Substitutions in a minibinder against a Moritella OmpH family protein

The target was an OmpH family outer membrane protein from Moritella.

Target sequence: MKKFIKATALALTLGASFTASAAGYAVVDAGKILQQLPQREAIGKRLNEEFQVRAIELNKLQKELVSLNEKRQRDAALMTSQEQTKLVRKLEELNAQLKLKGRAFKEDQQRRGQEENNKLLVLLQSAIETVSKREGYDLVFTKQAVLFVDPKLDISDKIIQELSK

Starting minibinder: SYEELKKYISEDDIARLAKLYLKVIFNDDDSDDDLIEFWSALAEIIADSESDEPFELLNAYLSQAFFDEFLRRNQ

Predicted structure:
Amino acid sequence: MKKFIKATALALTLGASFTASAAGYAVVDAGKILQQLPQREAIGKRLNEEFQVRAIELNKLQKELVSLNEKRQRDAALMTSQEQTKLVRKLEELNAQLKLKGRAFKEDQQRRGQEENNKLLVLLQSAIETVSKREGYDLVFTKQAVLFVDPKLDISDKIIQELSK
Amino acid sequence: SYEELKKYISEDDIARLAKLYLKVIFNDDDSDDDLIEFWSALAEIIADSESDEPFELLNAYLSQAFFDEFLRRNQ
Repeated sequence: MKKFIKATALALTLGASFTASAAGYAVVDAGKILQQLPQREAIGKRLNEEFQVRAIELNKLQKELVSLNEKRQRDAALMTSQEQTKLVRKLEELNAQLKLKGRAFKEDQQRRGQEENNKLLVLLQSAIETVSKREGYDLVFTKQAVLFVDPKLDISDKIIQELSK
Repeated sequence: SYEELKKYISEDDIARLAKLYLKVIFNDDDSDDDLIEFWSALAEIIADSESDEPFELLNAYLSQAFFDEFLRRNQ
């Protein structure tokens, strides 16, 4: 009985080693991983919170521009030349503010999007390293770099799990 | 939420605004034409509201759409 117990334990140990050792290769689908992360929604919410006040300001400028254009169209026959000139100058001022602040908003959105994407890429690299060291992968490819891979080598779901902790 | 946004803005108009917004951000054109087109479409769709709520809901949707598109383009 003791010999059979020892032999059984040895076989289980060997079996675990074989099943735990991938062939040293794995693939990841970075696009799938990044699109399925819960951090994606948290980042979208944070970006909204950061830009909401500026977005409201831009909307109010646009509403004022529309309102004054409608006033010009409605009241043109009742306005003096001086009144028309003042209204046109105000419209030009609002349009210039909308363009200037709109460009700044676009540029800041692009910069913040890039910063958040770069942070996700760092997290992705760290998760790939952590999982690879734990699971015994020697080399991990992007799935887009290979012509064929057995689905058993795709570790994207393991990476998603690691990043969801 | 998108469901709350649909109470104010049709799905077709949301899709149009999202397309124009992404065009503003991701086109390399330095002209103001894309900005004007987006803000003009916005004024047509929600200009009469005294409340900021329709725009706040829209902006939350657009912020997520922006980041999702950023991720898609950087794959």

Every structure described here, and every verdict on whether a change helped, hurt or made no difference, came from computation rather than measurement.

1. The first mutant changed the binder's phenylalanine 70 to methionine, in helix 4, where the ring had rested against target Gly113, Gln114 and Asn117. By the model it was more likely to bind than the starting design, and it became the current lead. Methionine touched the same three residues, so the contacts did not explain the gain, though a flexible chain may have fitted there more easily.

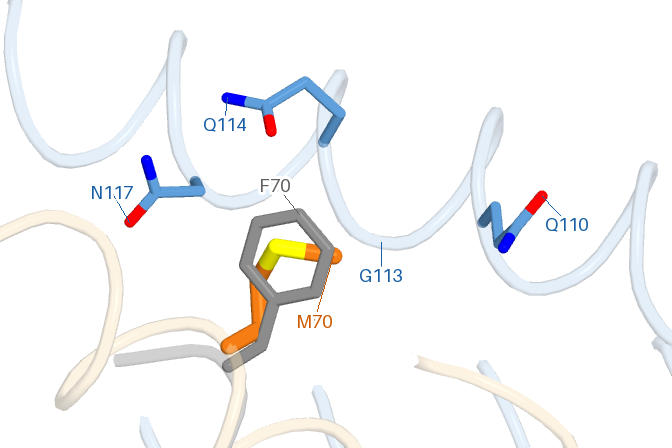
Phenylalanine 70 to methionine, with the old side chain in gray, the new one in orange, and target Gln110, Gly113, Gln114 and Asn117 in blue. Dashes in these pictures mark polar contacts in a single prediction; the text follows the consensus of the predictions, so the two can differ.

2. Serine 49 to tryptophan, in a loop, was paired with phenylalanine 66 to glutamine, in helix 4. The serine had grazed target Lys63, while the ring had lain against Leu47, Gln109 and Gly113. A far weaker binder was expected, and neither substitution was kept. Trp49 made a backbone hydrogen bond to target Lys63, but Gln66 only brushed Gln109. Lost hydrophobic packing at 66 was a plausible cause, although the two changes were not separated.

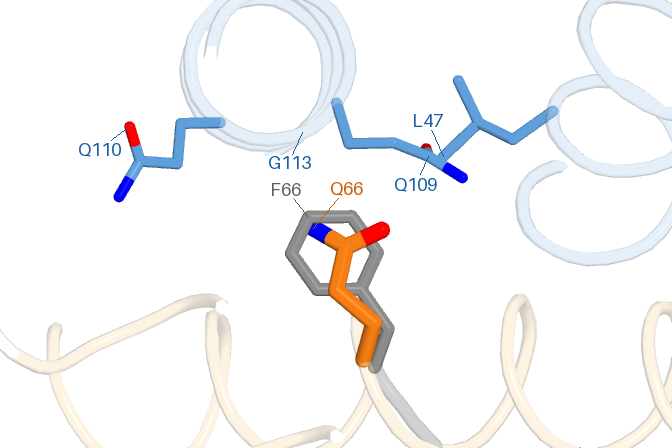
Phenylalanine 66 to glutamine, beside target Leu47, Gln109, Gln110 and Gly113.

3. Next came isoleucine 25 to aspartate, in helix 2, and phenylalanine 67 to aspartate, in helix 4. Ile25 had touched target Lys106 and Gln109, with a backbone hydrogen bond to Gln110. Phe67 had sat among target Arg40, Ile43, Leu47, Glu116, Asn117 and Leu120. The model judged this mutant far less likely to bind, and it was dropped. It could not be placed reliably on the target, perhaps because burying a carboxylate at either site carried a heavy desolvation cost.

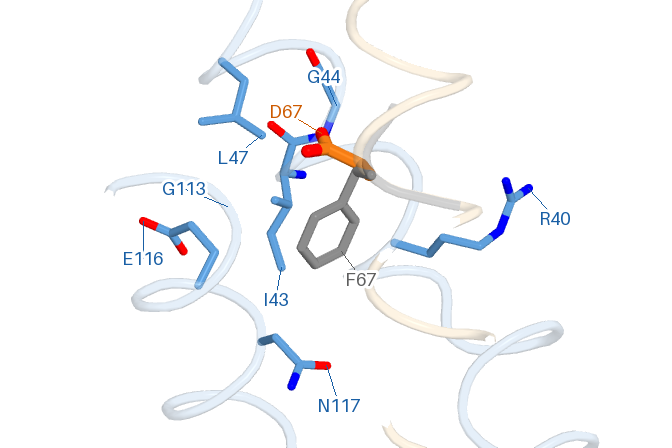
Phenylalanine 67 to aspartate, overlaid on the current lead's pose, among target Arg40, Ile43, Leu47, Glu116 and Asn117.

4. Asparagine 27 to serine altered a loop residue whose backbone had hydrogen-bonded to target Lys106. Predicted binding was about the same, and the current lead stood. Serine kept the bond, which made sense for an interaction that ran through the main chain.

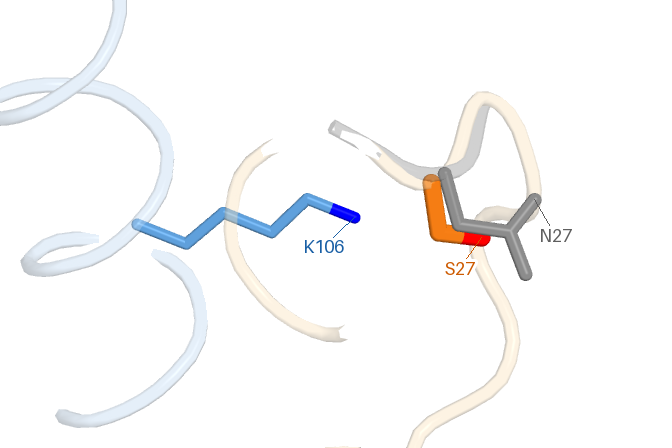
Asparagine 27 to serine, next to target Lys106.

5. This mutant combined isoleucine 25 to methionine, leucine 35 to methionine in helix 3, and glutamate 56 to lysine in helix 4. On the target, Ile25 had met Lys106, Gln109 and Gln110, Leu35 had met Gly102, and Glu56 had met Gln52 and Ile56. It was expected to be a stronger binder, and all three substitutions entered the current lead. Met25 traded target Gln109 for Phe105, which binder Tyr21 released. Met35 added target Arg103, and Lys56 kept only Ile56. Methionine against an aromatic ring may have helped, but no single change could be credited.

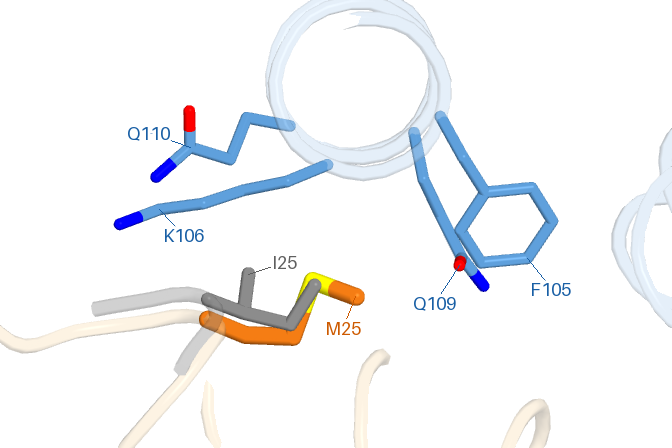
Isoleucine 25 to methionine, with target Phe105, Lys106, Gln109 and Gln110.

6. Leucine 71 to isoleucine moved the branch point of a helix 4 side chain that had contacted target Leu34, Arg40 and Leu120. The model saw little difference, so leucine stayed. Ile71 held the first two contacts and lost Leu120, suggesting that this last one contributed little.

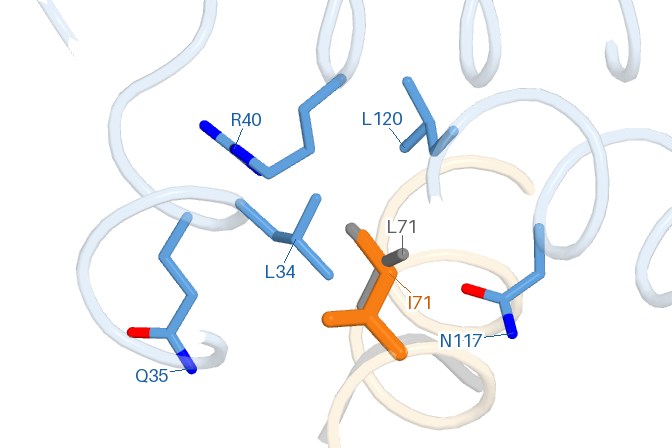
Leucine 71 to isoleucine, near target Leu34, Arg40 and Leu120.

7. In the middle of helix 4, serine 63 to asparagine enlarged a residue that had sat against target Asn48. The result was less likely to bind, by the model, and was set aside. Asn63 gained hydrogen bonds to target Asn48 and Gln109, but binder Phe66 lost Leu47 and Gly113, and binder Met25 lost Phe105. The new polar bonds apparently did not repay the packing they disturbed.

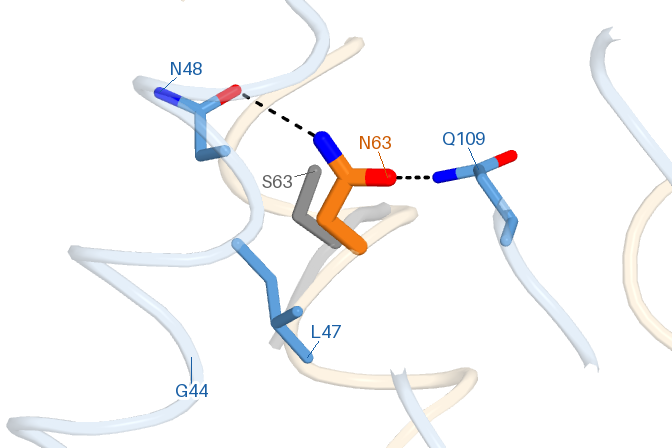
Serine 63 to asparagine, among target Gly44, Leu47, Asn48 and Gln109.

8. Phenylalanine 55 to leucine and glutamine 64 to lysine both fell in helix 4. The ring had covered target Ala55, Ile56 and Asn59, and the glutamine had hydrogen-bonded to the backbone of target Arg40. Expected binding hardly moved, and neither was adopted. Leu55 retained target Ile56 and Asn59, while Lys64 formed a salt bridge with target Glu41, so gains and losses may have balanced.

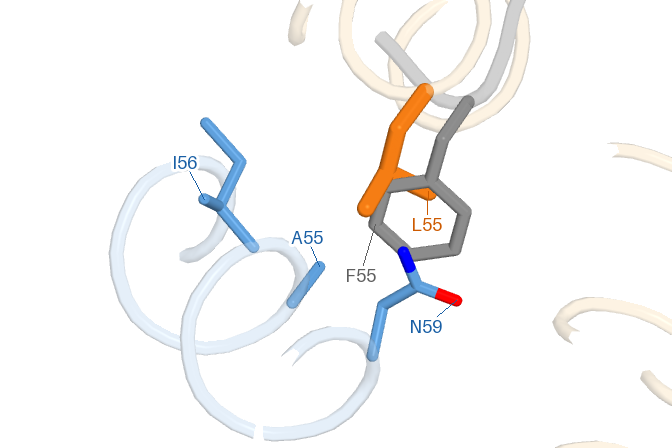
Phenylalanine 55 to leucine, facing target Ala55, Ile56 and Asn59.

9. Leucine 42 to valine, in helix 3, came with lysine 56 to glutamine. Leu42 had only skimmed target Asn59, and Lys56 had leaned on target Ile56. The mutant was computed to be about as likely to bind as the current lead, which was retained. Val42 remained marginal and Gln56 shifted to target Gln52, consistent with two fairly permissive positions.

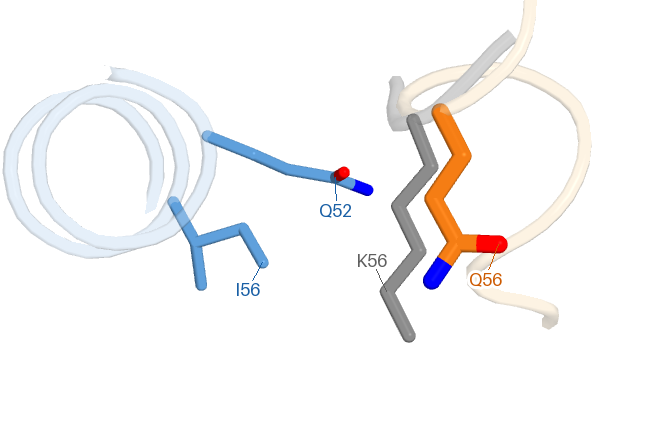
Lysine 56 to glutamine, with target Gln52 and Ile56.

10. Alanine 43 to tryptophan, in helix 3, was made alongside serine 49 to tyrosine and phenylalanine 67 to arginine. Ala43 had lightly touched target Gln62 and Val66, Ser49 had grazed Lys63, and Phe67 had occupied the site around Ile43, Leu47 and Leu120. The prediction was a weaker binder, and the set was discarded. Trp43 reached target Lys63 and Val66, while Tyr49 added little. Arg67 kept target Leu47 and made a backbone hydrogen bond to Asn117, but lost Ile43 and Leu120, among others. Charge in a partly hydrophobic site was a likely, though unisolated, cause.

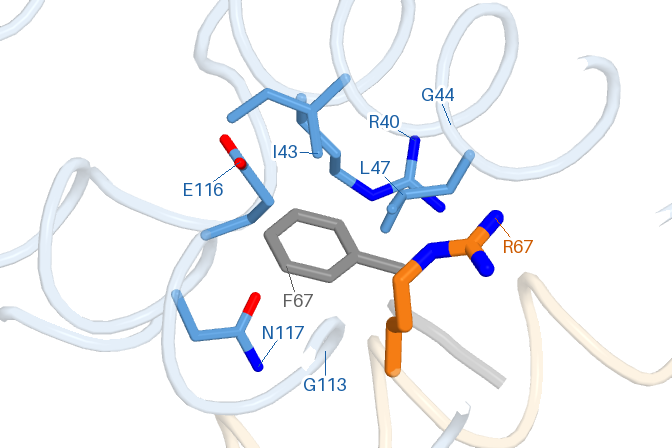
Phenylalanine 67 to arginine, among target Arg40, Ile43, Leu47, Gly113 and Asn117.

11. At the binder's C terminus, glutamine 75 to tyrosine replaced a residue that had rested on target Gly31. Binding was predicted to be essentially unchanged, and glutamine remained. The ring spread over target Ala30 as well, but extra contact at a presumably mobile chain end seemed to be worth little.

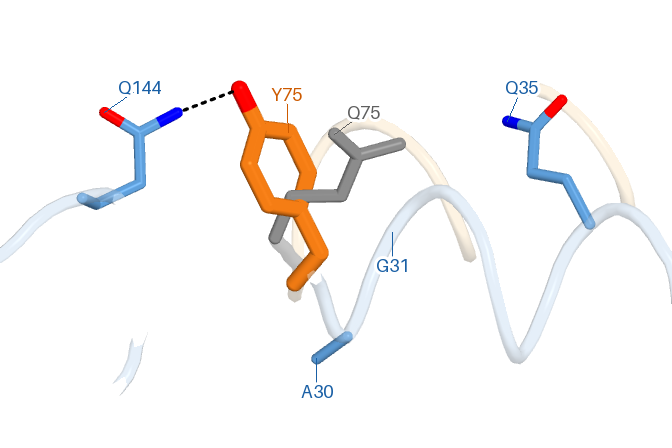
Glutamine 75 to tyrosine, near target Ala30, Gly31, Gln35 and Gln144.

12. The substitutions here were aspartate 32 to glutamate, in a loop, with aspartate 68 to tyrosine and asparagine 74 to valine, in helix 4. Asp32 and Asp68 had formed salt bridges with target Arg103 and Arg40, respectively, and Asn74 had touched Asn117. By the model, binding became less likely, so the current lead held. Glu32 paired with target Lys99 instead, Tyr68 lay against Arg40 without a complementary charge, and Val74 moved to Leu34. Losing the arginine bridges may have mattered, though binder Phe66 also came away from target Leu47.

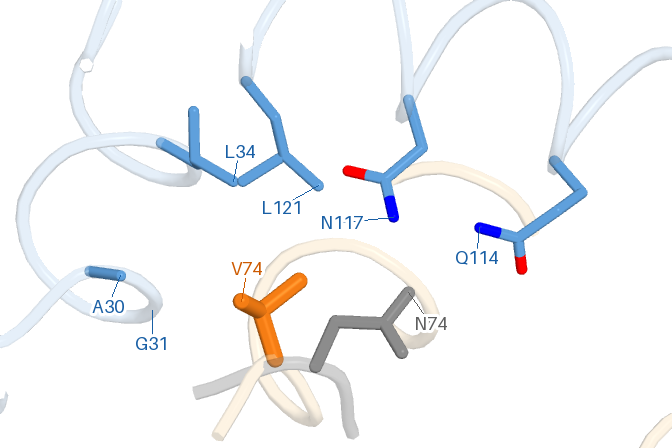
Asparagine 74 to valine, with target Ala30, Gly31, Leu34 and Asn117.

13. Phenylalanine 55 to leucine returned, now with glutamine 64 to serine and methionine 70 to leucine. On the target, Phe55 had covered Ala55, Ile56 and Asn59, Gln64 had bonded to the Arg40 backbone, and Met70 had touched Gly113, Gln114 and Asn117. Neither a stronger nor a weaker binder was expected, and nothing was carried forward. Leu55 again lost target Ala55, Ser64 had no consistent partner, and Leu70 kept only Gly113. New packing by binder Tyr21, Val24 and Met25 may have compensated.

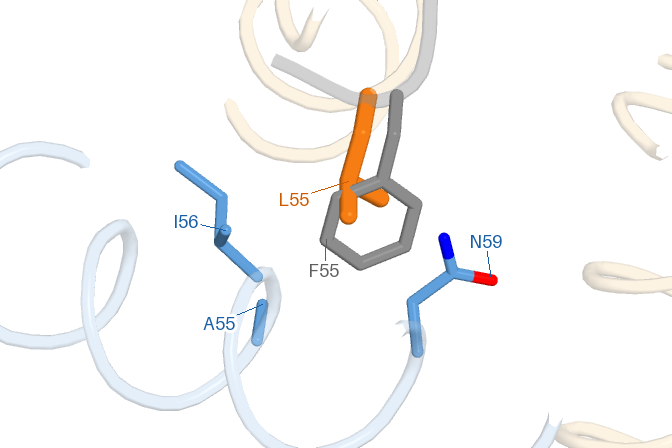
Phenylalanine 55 to leucine, against target Ala55, Ile56 and Asn59.

14. Valine 24 to tryptophan, in helix 2, was combined with methionine 35 to leucine, which restored the starting residue. Val24 had offered a backbone hydrogen bond to target Lys106, and Met35 had contacted Gly102 and Arg103. The model rated this mutant more likely to bind, and it became the current lead. Trp24 kept the bond and laid its indole against target Gly102, Phe105 and Lys106, while Leu35 met Leu98 and Gly102. The large ring plausibly filled the space over the glycine, although the leucine may have contributed too.

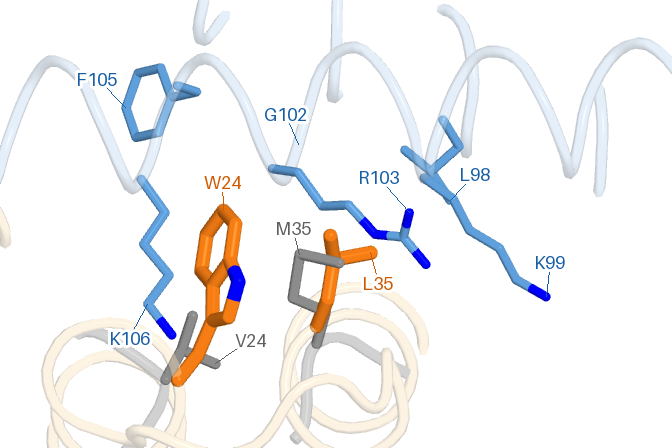
Valine 24 to tryptophan and methionine 35 to leucine, along target Leu98, Gly102, Arg103, Phe105 and Lys106.

15. Aspartate 32 to asparagine was tested with phenylalanine 67 to valine. Asp32 had touched target Lys99 and paired with Arg103, while Phe67 had made its broad contact around Ile43, Leu47 and Leu120. Predicted binding stayed about level, leaving the current lead in place. Asn32 still hydrogen-bonded to target Arg103, Val67 touched only Ile43, and binder Asp68 and Leu71 picked up target Gln35. A small nonpolar residue seemed sufficient at 67, perhaps helped by its neighbours' adjustments.

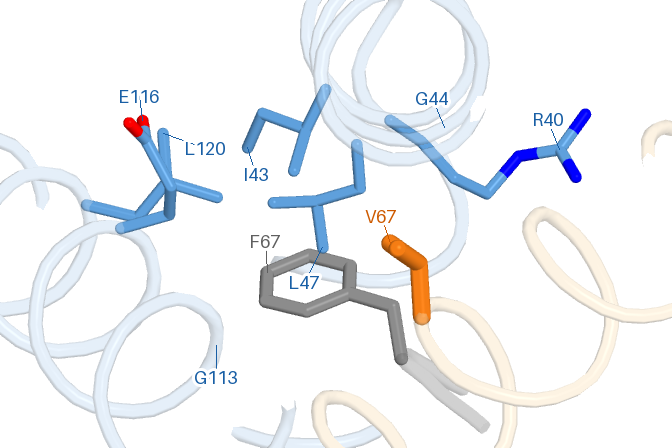
Phenylalanine 67 to valine, among target Arg40, Ile43, Leu47 and Leu120.

16. Tryptophan 39 to threonine, in helix 3, came with aspartate 68 to isoleucine and methionine 70 to aspartate. The indole had covered target Leu58, Asn59 and Gln62, Asp68 had paired with Arg40, and Met70 had lain over Gly113, Gln114 and Asn117. This mutant was expected to bind more weakly and was not kept. Thr39 and Asp70 hydrogen-bonded to target Gln62 and Asn117, respectively, and Ile68 touched Arg40 without a salt bridge. The new bonds probably could not replace the lost packing and charge pairing, but the blame could not be divided.

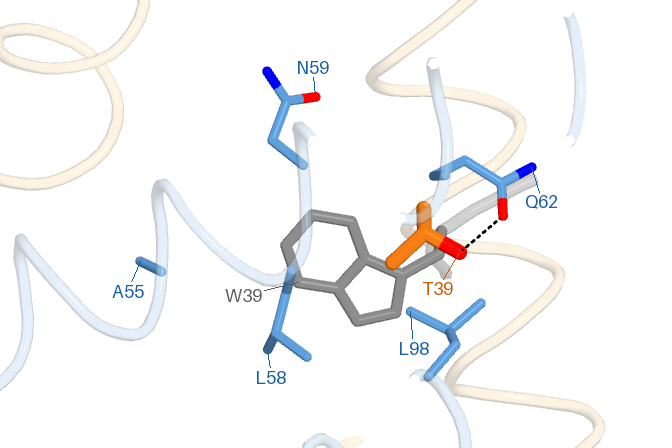
Tryptophan 39 to threonine, facing target Leu58, Asn59, Gln62 and Leu98.

17. Phenylalanine 67 to valine was then made alone, removing the ring from among target Arg40, Ile43, Leu47, Glu116, Asn117 and Leu120. The modelled likelihood of binding was much the same, and Phe67 stayed. Valine again touched only target Ile43, while binder Asp68 and Arg72 engaged target Gln35. The ring therefore appeared dispensable despite its many contacts, and any harm from aspartate or arginine here had more probably come from their charge.

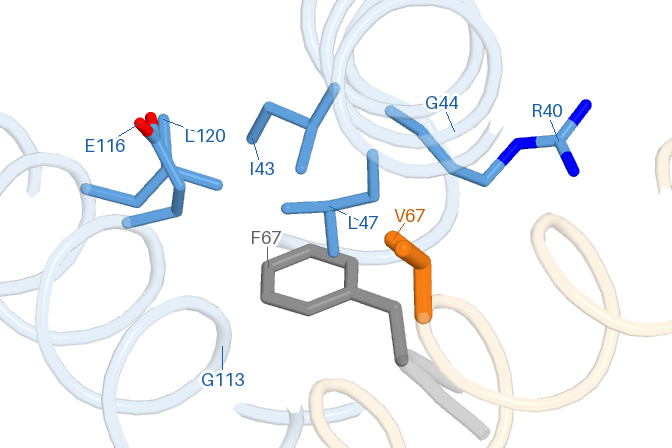
Phenylalanine 67 to valine, with target Ile43, Gly44, Leu47, Glu116 and Leu120.

18. Methionine 25 to aspartate and phenylalanine 26 to valine, in helix 2, were joined by phenylalanine 55 to asparagine. On the target, Met25 had lain against Phe105 and Lys106 with a backbone bond to Gln110, Phe26 had touched Gln110, and Phe55 had covered Ala55, Ile56 and Asn59. The model found the mutant far less likely to bind, and it was dropped. Val26 reached target Lys106, Glu107 and Gln110, but Asp25 and Asn55 made only glancing contact, and binder Trp24 and Asn27 lost their backbone bonds to Lys106. Aspartate at 25 had now accompanied two large losses, making it a suspect, though it was never tested alone.

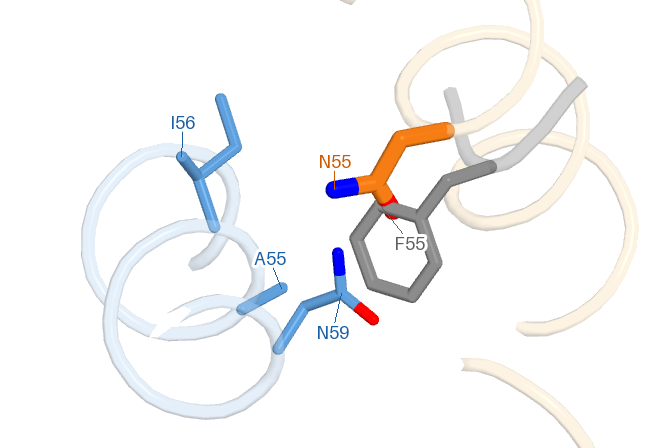
Phenylalanine 55 to asparagine, beside target Ala55, Ile56 and Asn59.

19. Phenylalanine 55 to glutamine was paired with glutamine 75 to serine. The ring had rested on target Ala55, Ile56 and Asn59, whereas Gln75 had scarcely reached Gly31. Expected binding was comparable, and the current lead was unchanged. Gln55 stayed against target Ile56 and Asn59 and hydrogen-bonded to the Ala55 backbone, while Ser75 remained peripheral. Position 55 seemed able to accept a polar side chain long enough to preserve the packing.

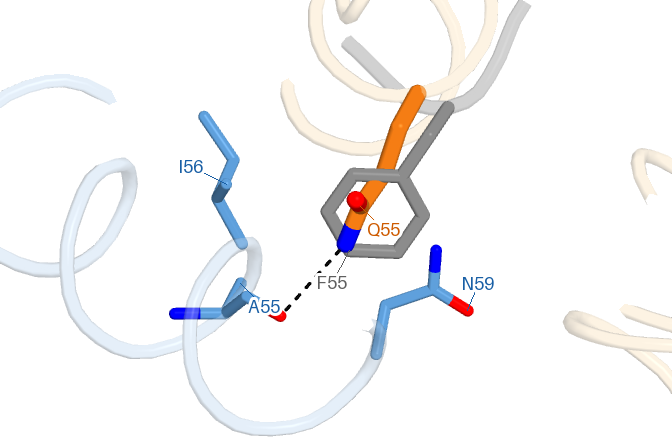
Phenylalanine 55 to glutamine, with target Ala55, Ile56 and Asn59.

The best design overall was mutant 14, which by the model was far more likely to bind than the starting design and had a confidently predicted interface. It carried valine 24 to tryptophan, isoleucine 25 to methionine, glutamate 56 to lysine and phenylalanine 70 to methionine.

Final sequence: SYEELKKYISEDDIARLAKLYLKWMFNDDDSDDDLIEFWSALAEIIADSESDEPFKLLNAYLSQAFFDEMLRRNQ

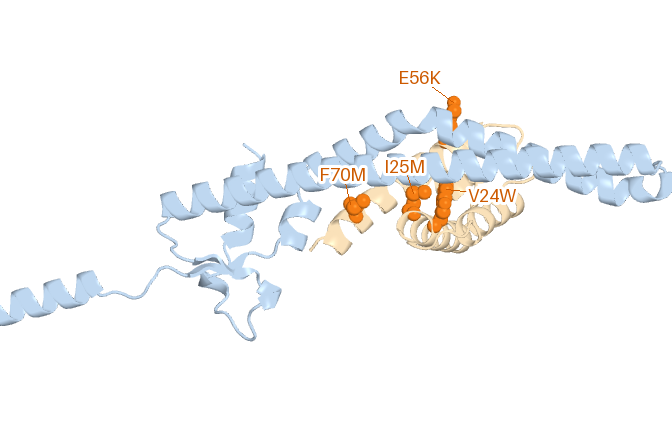
The whole final complex, with the target in pale blue, the binder in pale orange, and side chains that differ from the start as orange spheres.

The predictions favored nonpolar packing along the target helix running from Leu98 to Leu120. On the binder, that meant tryptophan at 24 and methionine at 25 against target Phe105 and Lys106, phenylalanine at 66 against Leu47 and Gly113, and methionine at 70 over Gly113 and Asn117. Only the gain from Met70 was isolated. Binder position 67 suited a nonpolar residue, large or small, and position 63 did better with serine than with the bulkier asparagine. Combined mutants also supported keeping binder Trp39 against target Leu58, Asp68 paired with target Arg40, and aspartate or asparagine at 32 facing target Arg103.

Binder positions 27, 42, 64, 71 and 75 tolerated the changes tried, as did 55 with leucine or glutamine and 56 with glutamine. The predictions disfavored mutants that put aspartate at 25 or 70, a charge at 67, or a smaller polar residue at 39 or 66, although each of these came with other substitutions. More generally, they favored preserving the existing packing over adding hydrogen bonds at its expense.